# A nanobody against the Alicyclobacillus regulator YmcA

The target was the cell fate regulator YmcA from Alicyclobacillus.

Target sequence: MDRNELWAEAEELADLLLKCPEIEAYLEAEASLREDAAAQAKMARLRELQEEIGTFQARQVPEAYYAHLIQEAESLLDELEKIPIVQAFLEAQQAVNDLLQEVTDRLAAAVRQRMHPHPPVQGTHTDHPPPSI

Starting nanobody, numbered sequentially along the chain: QVQLQESGGGSVQPGGSLTLSCAASGYTFSKYGVGWFRQAPGKENEGVAAILSLNGGTTYADSVKGRFTISRDNAKDTVYLRMNSLKPEDTAIYYCASYLGLNGDDAEPLYWGQGTQVTVSS

Modelled complex:
């Protein structure tokens, strides 16, 4: 088997995936989110807070000293979660992740099935005794 | 006071199953992402699975894909890790941790549980 042929088929699969509605929805939602200045400002502030909180935690500062930063981050997350384009982006991101996971699972199952022309016998895995007892 | 408490650990034979639970209190659980992490003896802490609060989005480490399933019950403030087809390599202390972020990959965990031991041996 020429591995160049295998890689060519993988590239063709990727091209097909890019035509899936899940990928199109993700790209559209990502572009819309990037153009939403109010959402982008909130996301930028959230990232600043996460970095600042992380610094305090790494220095083992008692939480009471930066609790107000945690509260601000919680408030920003609540605000962001209510913005329709943020909701659409997160849903589209999950749909893409689910699609890619399903593709991976189906490829693995198909290879295993072809390596074992009959399905594995369910009662033969290692968690019960052999029949010869 | 914020608390995360793991339970459901134990000993099991290879190929067996366990379900871990992570119960949360003292904060608005539904706004936090939750991740499961594990540390085997002599190894670094590694992420196992994570679930987002908003849409239930999940991610898994490659080593556990297809064997482990993370799920969330916001009414009970609890996250579960169902572990099937366990291997000796899964032996570790398992920790749940929560974080603030839109994406679990972007945020360092904020609160950690105490850990629960999982041992897979014949």
């Amino acid at each position: 088997m020429d591995r160049n042929e295998l890689w060519a088929e993988a590239e063709e699969l990727a091209d097909l995936l890019l035509k899936c509605p899940e990928i199109e929805a993700y790209l559209e939602a990502e572009a819309s989110l990037r153009e939403d200045a109010a959402a982008q400002a909130k996301m930028a502030r959230l990232r600043e807070l996460q970095e600042e909180i992380g610094t305090f935690q790494a220095r083992q500062v008692p939480e009471a000293y930066y609790a107000h930063l945690i509260q601000e981050a919680e408030s920003l997350l609540d605000e962001l979660e209510k913005i329709p384009i943020v909701q659409a982006f997160l849903e589209a991101q999950q749909a893409v992740n689910d699609l890619l996971q399903e593709v991976t699972d189906r490829l693995a199952a198909a290879v295993r099935q072809r390596m074992h022309p009959h399905p594995p016998v369910q009662g033969t895995h290692t968690d019960h005794p052999p029949p010869s007892i | 006071q914020v608390q995360l408490q793991e339970s459901g650990g134990g000993s099991v034979q290879p190929g067996g199953s366990l379900t871990l639970s992570c119960a949360a209190s003292g904060y608005t659980f539904s706004k936090y992402g939750v991740g499961w992490f594990r540390q085997a003896p002599g190894k670094e802490n590694e992420g196992v699975a994570a679930i987002l609060s908003l849409n239930g989005g999940t991610t898994y480490a490659d080593s556990v894909k297809g064997r482990f399933t993370i799920s969330r019950d916001n009414a009970k403030d609890t996250v579960y890790l169902r572990m099937n087809s366990l291997k000796p390599e899964d032996t570790a202390i398992y920790y749940c941790a929560s974080y603030l972020g839109l994406n679990g990959d972007d945020a360092e965990p904020l609160y950690w549980g105490q850990g629960t031991q999982v041992t897979v041996s014949s």

All structures and binding outcomes here were computed, not measured.

## p.Tyr32His and p.Asn55His

The nanobody's Tyr32 (CDR1) lay against and hydrogen-bonded to target Glu74, while its Asn55 (CDR2) bonded to the backbone of target Leu90. Histidine at both sites was expected to make little difference, and the starting design remained the incumbent. In a shifted pose, His32 kept the hydrogen bond and His55 exchanged its bond for packing, perhaps an even trade.

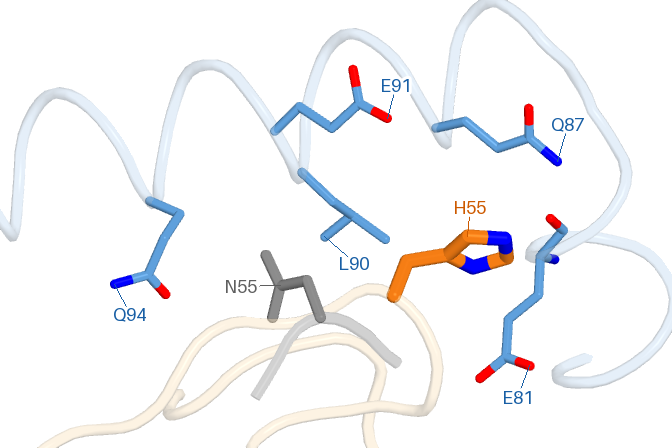
p.Asn55His near target Glu81, Leu90 and Gln94, with the old side chain gray, the new one orange and target residues blue. These views use one predicted model apiece and draw its polar contacts as dashes; the description keeps to bonds found in a majority of the models.

## p.Leu54Ile, p.Gly101Ala and p.Glu108Arg

Leu54 (CDR2) rested on target Glu81 and Leu90. In CDR3, Gly101 grazed target Gln50 and Leu77, and Glu108 had no lasting partner. The mutations were expected to help, and all three were carried forward. As the pose adjusted, Ile54 and Ala101 kept the old contacts, Arg108 bonded to the backbone of target Gly54, and nanobody Leu100 reached target Ala73. Arginine may suit this acidic target better than glutamate, though its share was not isolated.

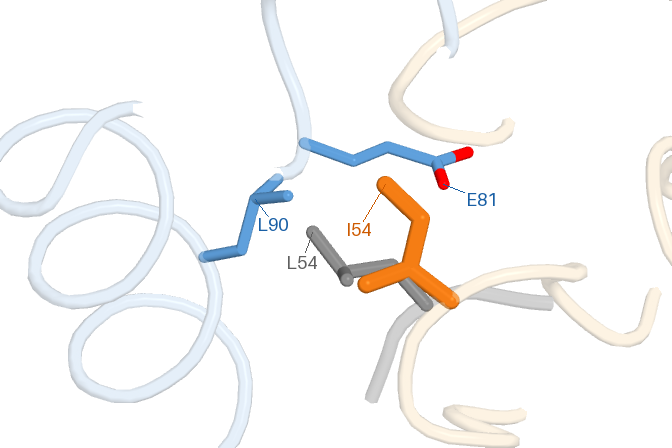
p.Leu54Ile beside target Glu81 and Leu90.

## p.Gly57Leu, p.Leu102Trp and p.Leu110Asp

Gly57 (CDR2) brushed target Gln94. In CDR3, Leu102 sat among target Met43, Leu77, Val86 and Leu90, while Leu110 touched target Ile70 and bonded through its backbone to target Gln57. This mutant was expected to hurt badly and could not be placed reliably. Tryptophan may have overfilled the hydrophobic patch, or aspartate put a charge against Ile70.

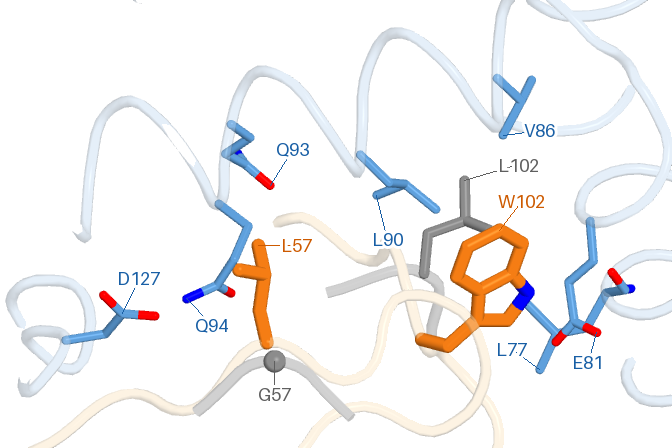
p.Leu102Trp and p.Gly57Leu, laid onto the earlier pose, near target Leu77, Val86, Leu90 and Gln94.

## p.Thr58Lys

Thr58 (CDR2) made only glancing contact with target Gln94. Lysine was expected neither to help nor to hurt, so the incumbent stayed. The pose moved and Lys58 bonded to Gln94 through its backbone, an interaction that needs no particular side chain.

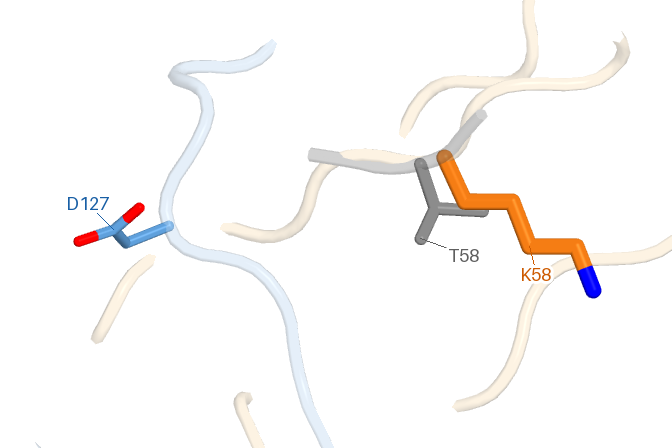
p.Thr58Lys with target Asp127.

## p.Lys31Tyr and p.Thr59Leu

Lys31 (CDR1) formed a salt bridge with target Asp78, whereas Thr59 (CDR2) had no regular contact. The pair was expected to hurt greatly. No dependable pose emerged; tyrosine cannot supply the lost positive charge, but the leucine may also have contributed.

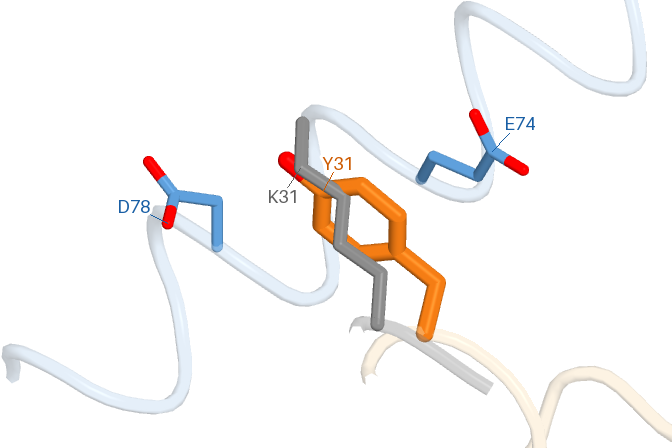
p.Lys31Tyr near target Glu74 and Asp78.

## p.Leu52Arg and p.Leu102Ile

Leu52 (CDR2) had no consistent partner, and Leu102 occupied the patch around target Met43. These mutations were expected to help, making this mutant the incumbent. In the altered pose, Arg52 lay along target Leu90 and hydrogen-bonded to target Gln93, while Ile102 met target Met43, Leu80 and Leu90. Arginine's long stem and polar tip plausibly suited a site where hydrophobic and polar surfaces meet, although either mutation could have driven the gain.

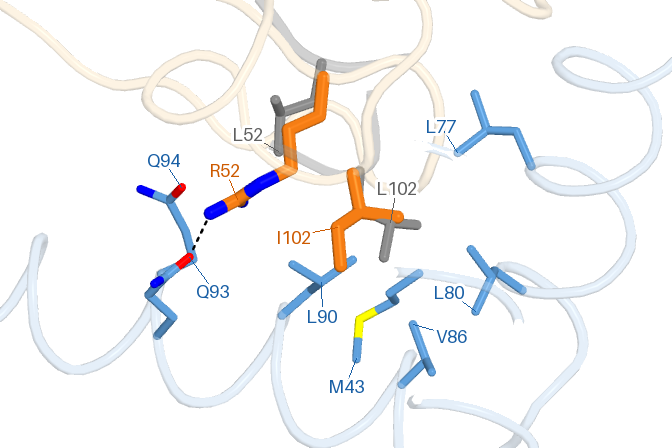
p.Leu102Ile and p.Leu52Arg among target Met43, Leu80, Leu90 and Gln93.

## p.Ser53Ala and p.Ala101Leu

Ser53 (CDR2) skimmed target Leu77, and Ala101 lightly touched target Leu46, Gln50 and Leu77. The changes were expected to hurt substantially. The nanobody shifted, Ala53 lost contact, and Leu101 gained no packing for its extra bulk, suggesting that it had little room.

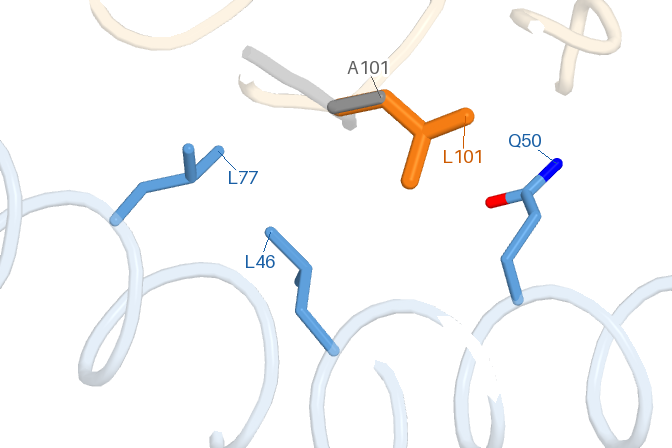
p.Ala101Leu near target Leu46, Gln50 and Leu77.

## p.Tyr32Asp, p.Ala101Ser and p.Leu110Asn

Tyr32 bonded to target Glu74, Ala101 bordered target Leu77, and Leu110 leaned on target Ile70. Together the substitutions were expected to hurt severely, and the complex could not be modelled with confidence. Aspartate could have repelled Glu74, while the other mutations put polar groups beside hydrophobic ones.

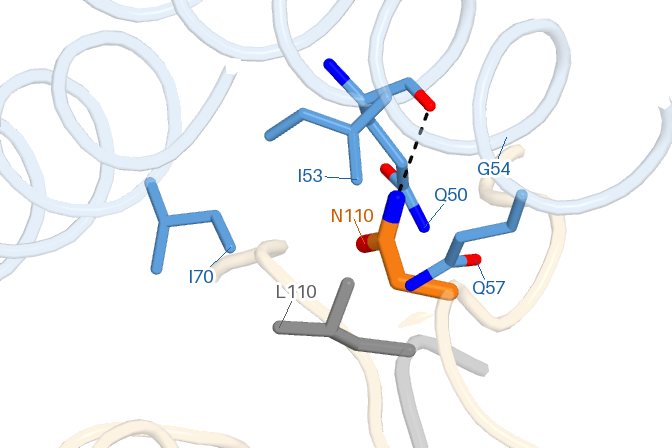
p.Leu110Asn near target Ile53, Gln57 and Ile70.

## p.Leu100Gly and p.Asn103Leu

In CDR3, Leu100 covered target Ala73 and Glu74 and bonded through its backbone to target Gln50. Asn103 grazed target Phe89, Leu90 and Gln93. The mutant was expected to hurt heavily, and its placement was uncertain. Glycine removed a packing side chain and may have loosened the loop, though the effect of Leu103 could not be separated.

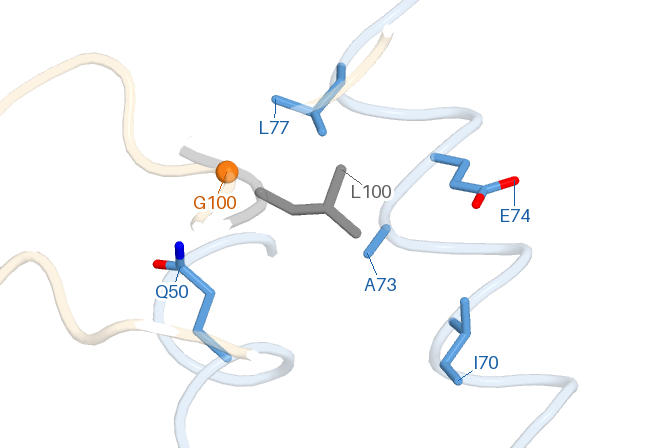
p.Leu100Gly near target Gln50, Ala73 and Glu74.

## p.Ile54Tyr, p.Ala101Val and p.Ile102Phe

Ile54 touched target Glu81 and Leu90, Ala101 lay near target Leu77, and Ile102 contacted target Met43, Leu80 and Leu90. Enlarging all three was expected to hurt. Yet Tyr54 added target Gln87 and a hydrogen bond to target Glu91, and Phe102 added target Val86 and Phe89. Val101 still made only light contact. The richer contacts did not explain the decline.

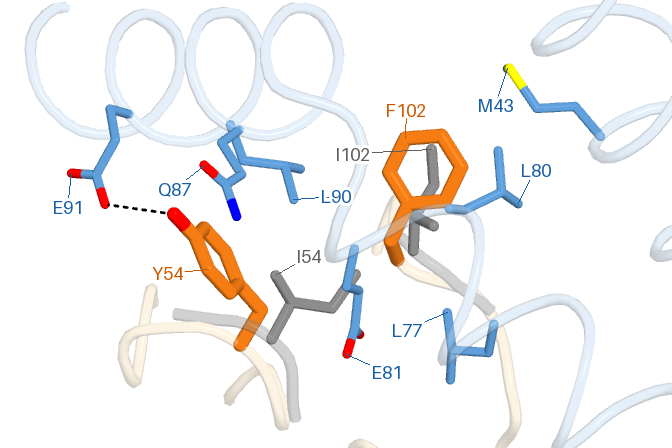
p.Ile102Phe and p.Ile54Tyr among target Met43, Leu80, Glu81, Leu90 and Glu91.

## p.Ala101Val

Ala101, at the edge of target Leu46, Gln50 and Leu77, was now changed alone. Valine was expected to hurt. It merely brushed Gln50 and Leu77, while the pose shifted and nanobody Leu100 and Ile102 settled against Leu77. A branched side chain probably displaced the loop, so valine might also account for the previous mutant's decline.

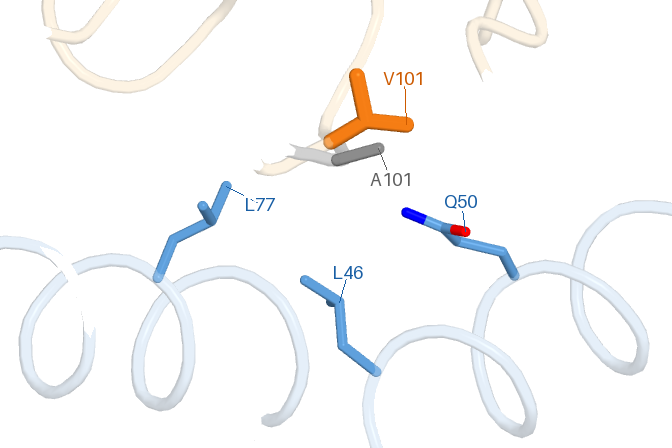
p.Ala101Val beside target Leu46, Gln50 and Leu77.

## p.Asn55Met, p.Thr58Tyr and p.Leu100Trp

Asn55 skimmed target Leu90 and Glu91, the backbone of Thr58 bonded to target Gln94, and Leu100 rested on target Ala73 and Glu74. The larger residues were expected to hurt considerably. No credible pose resulted, possibly because tryptophan crowded the helix that leucine had fitted.

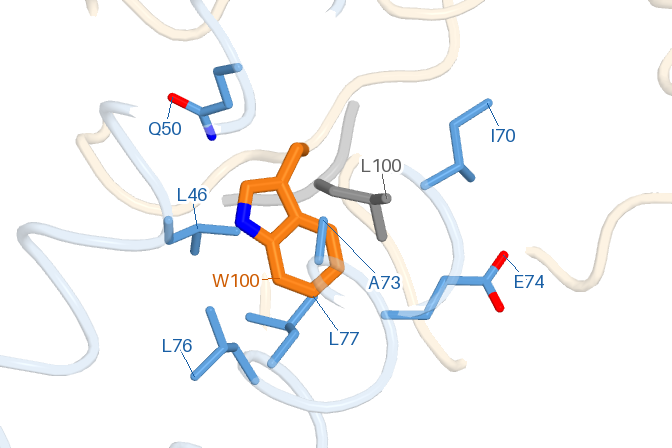
p.Leu100Trp, laid onto the earlier pose, near target Gln50, Ala73, Glu74 and Leu77.

## p.Tyr32Gln and p.Gly57Glu

Tyr32 offered target Glu74 both a ring and a hydrogen bond, and Gly57 lay just within reach of target Gln94. This combination was expected to hurt sharply, leaving the pose unresolved. The loss of the ring or a new charge facing an acidic target could have been responsible.

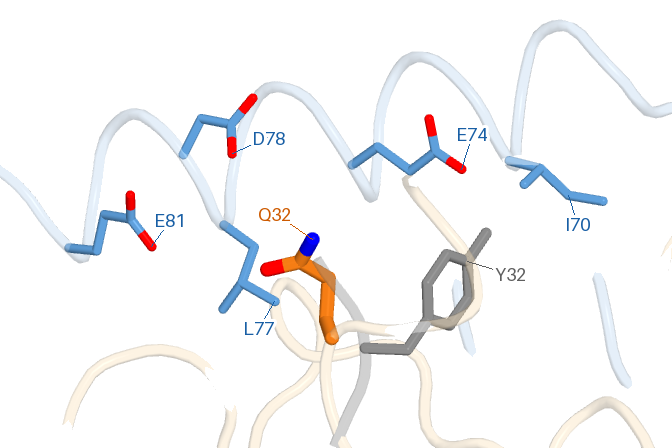
p.Tyr32Gln, laid onto the earlier pose, near target Glu74 and Asp78.

## p.Val34Phe and p.Asp106Glu

Val34 (CDR1) had no persistent target contact, and Asp106 (CDR3) grazed target Gln50. The pair was expected to help and entered the incumbent. Neither new residue gained a contact, but the pose changed: nanobody Lys31 reached target Glu74 and Leu100 reached target Leu77, while Ile102 left target Leu80. The benefit may have come indirectly, through loop positioning.

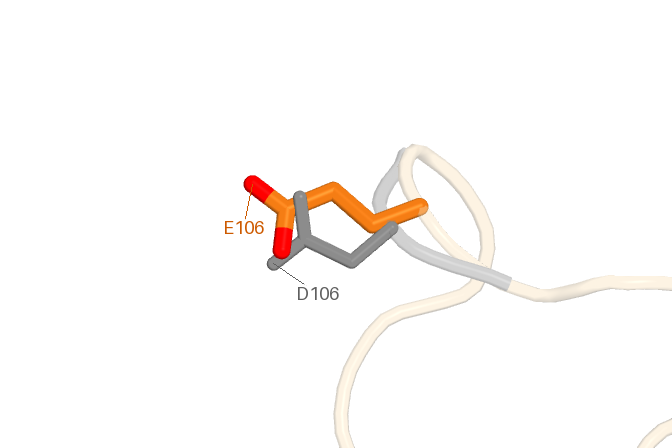
p.Asp106Glu, with no target residue close enough to be drawn.

## p.Gly57Ile and p.Ala107His

Gly57 bordered target Gln94, and Ala107 (CDR3) brushed target Gln50. These mutations were expected to hurt markedly. Ile57 met target Gln93 and Asn97, while His107 made no stable contact. Despite some gains elsewhere, the nanobody's Arg52, Thr58 and Lys65 lost interactions with target Leu90, Gln94 and Gln101, respectively. Added bulk may have pushed CDR2 out of position.

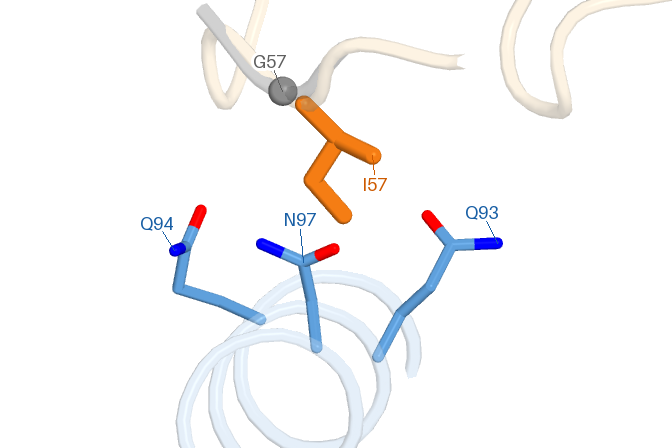
p.Gly57Ile near target Gln93, Gln94 and Asn97, with the old nanobody laid onto the new pose.

## p.Gly57Thr and p.Pro109Asn

Gly57 lightly touched target Gln94, as Pro109 (CDR3) did target Gln57. The mutant was expected to hurt a great deal. Thr57 gained nothing and Asn109 lost contact. Arg52 again lost its packing on target Leu90, and hydrogen bonds from Thr58 and Asn103 disappeared. The recurring losses suggested that position 57 had little room for a side chain.

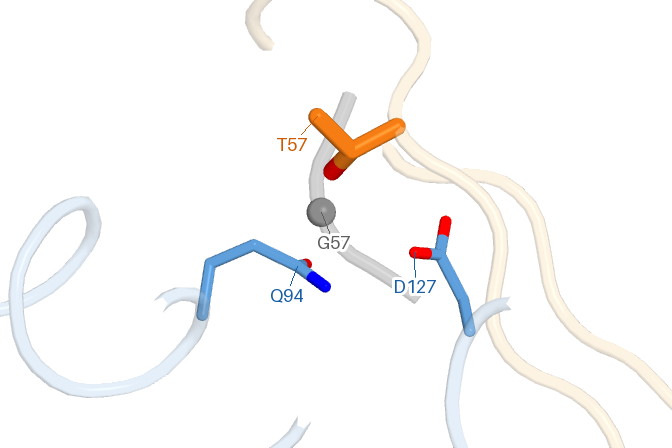
p.Gly57Thr near target Gln94 and Asp127.

## p.Arg52Thr and p.Asn103Gly

Both Arg52 and Asn103 hydrogen-bonded to target Gln93, and Arg52 also lay along target Leu90. Shortening them was expected to hurt. In the shifted pose neither replacement held a contact, so the loss of these bonds was a likely cause, even though nanobody Ile102 regained target Leu80.

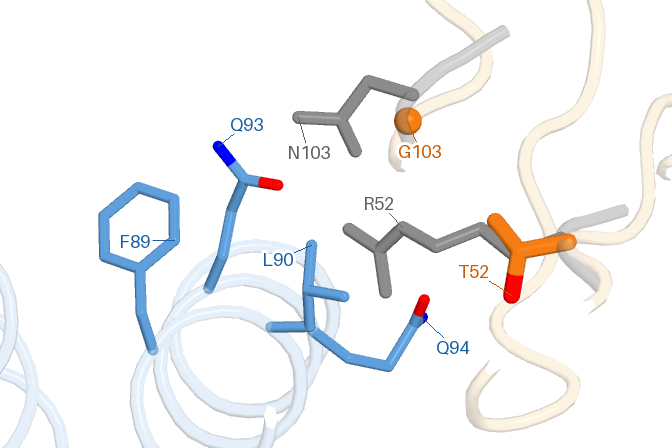
p.Arg52Thr and p.Asn103Gly near target Leu90 and Gln93.

## p.Gly104Asp

Gly104 (CDR3) had no steady partner on the target. Aspartate was expected to help and was kept. It made no lasting contact itself, but neighbouring Ile102 gained packing against target Leu80 and Leu90, and Asn103 against Leu90, while Arg108 lost its packing on target Gly54. Replacing a flexible glycine may have steadied the loop.

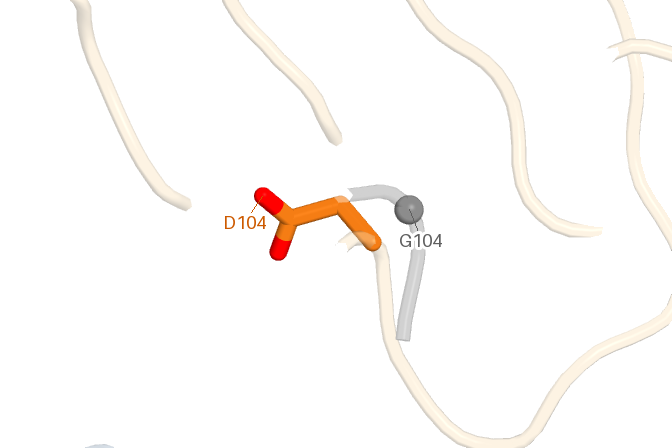
p.Gly104Asp, with no target residue near enough to be shown.

## The resulting nanobody

The best design combined p.Val34Phe, p.Leu52Arg, p.Leu54Ile, p.Gly101Ala, p.Leu102Ile, p.Gly104Asp, p.Asp106Glu and p.Glu108Arg. It was predicted to bind far better than the starting design, with a confidently modelled interface.

Final sequence: QVQLQESGGGSVQPGGSLTLSCAASGYTFSKYGFGWFRQAPGKENEGVAAIRSINGGTTYADSVKGRFTISRDNAKDTVYLRMNSLKPEDTAIYYCASYLAINDDEARPLYWGQGTQVTVSS

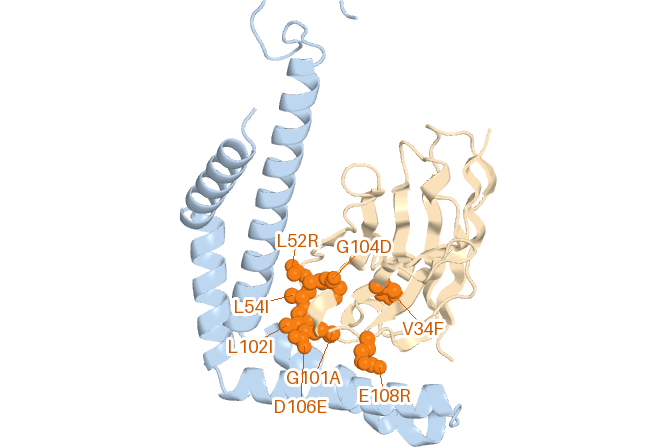
The final complex, with the target pale blue, the nanobody pale orange and side chains that differ from the start as orange spheres.

## What YmcA wants from a binder

The predictions favored medium aliphatic side chains against the target's helices: nanobody Ile102 on Met43, Leu80 and Leu90, Ile54 on Glu81 and Leu90, Leu100 on Ala73 and Glu74, and Leu110 on Ile53.

Around these, they favored polar partners. Target Gln93 bonded to nanobody Arg52, Asn103 and Asp105, and target Glu74 and Glu63 to Tyr32 and Tyr111, respectively. In the final model, nanobody Glu106 formed a salt bridge with target Arg47, Arg108 lay along target Gln50 and Glu51, and Lys31 touched target Glu74. The nanobody's backbone bonded to target Gln50, Gln57 and Gln94.

Within the nanobody, the predictions favored alanine at 101 and aspartate at 104, the clearest lessons from single mutations. Evidence from combined mutations argued, less firmly, against replacing Gly57 or Lys31, losing the ring at 32, putting glycine at 100 or tryptophan at 100 or 102, and making 110 polar. Extra contacts from larger side chains did not by themselves bring better predicted binding.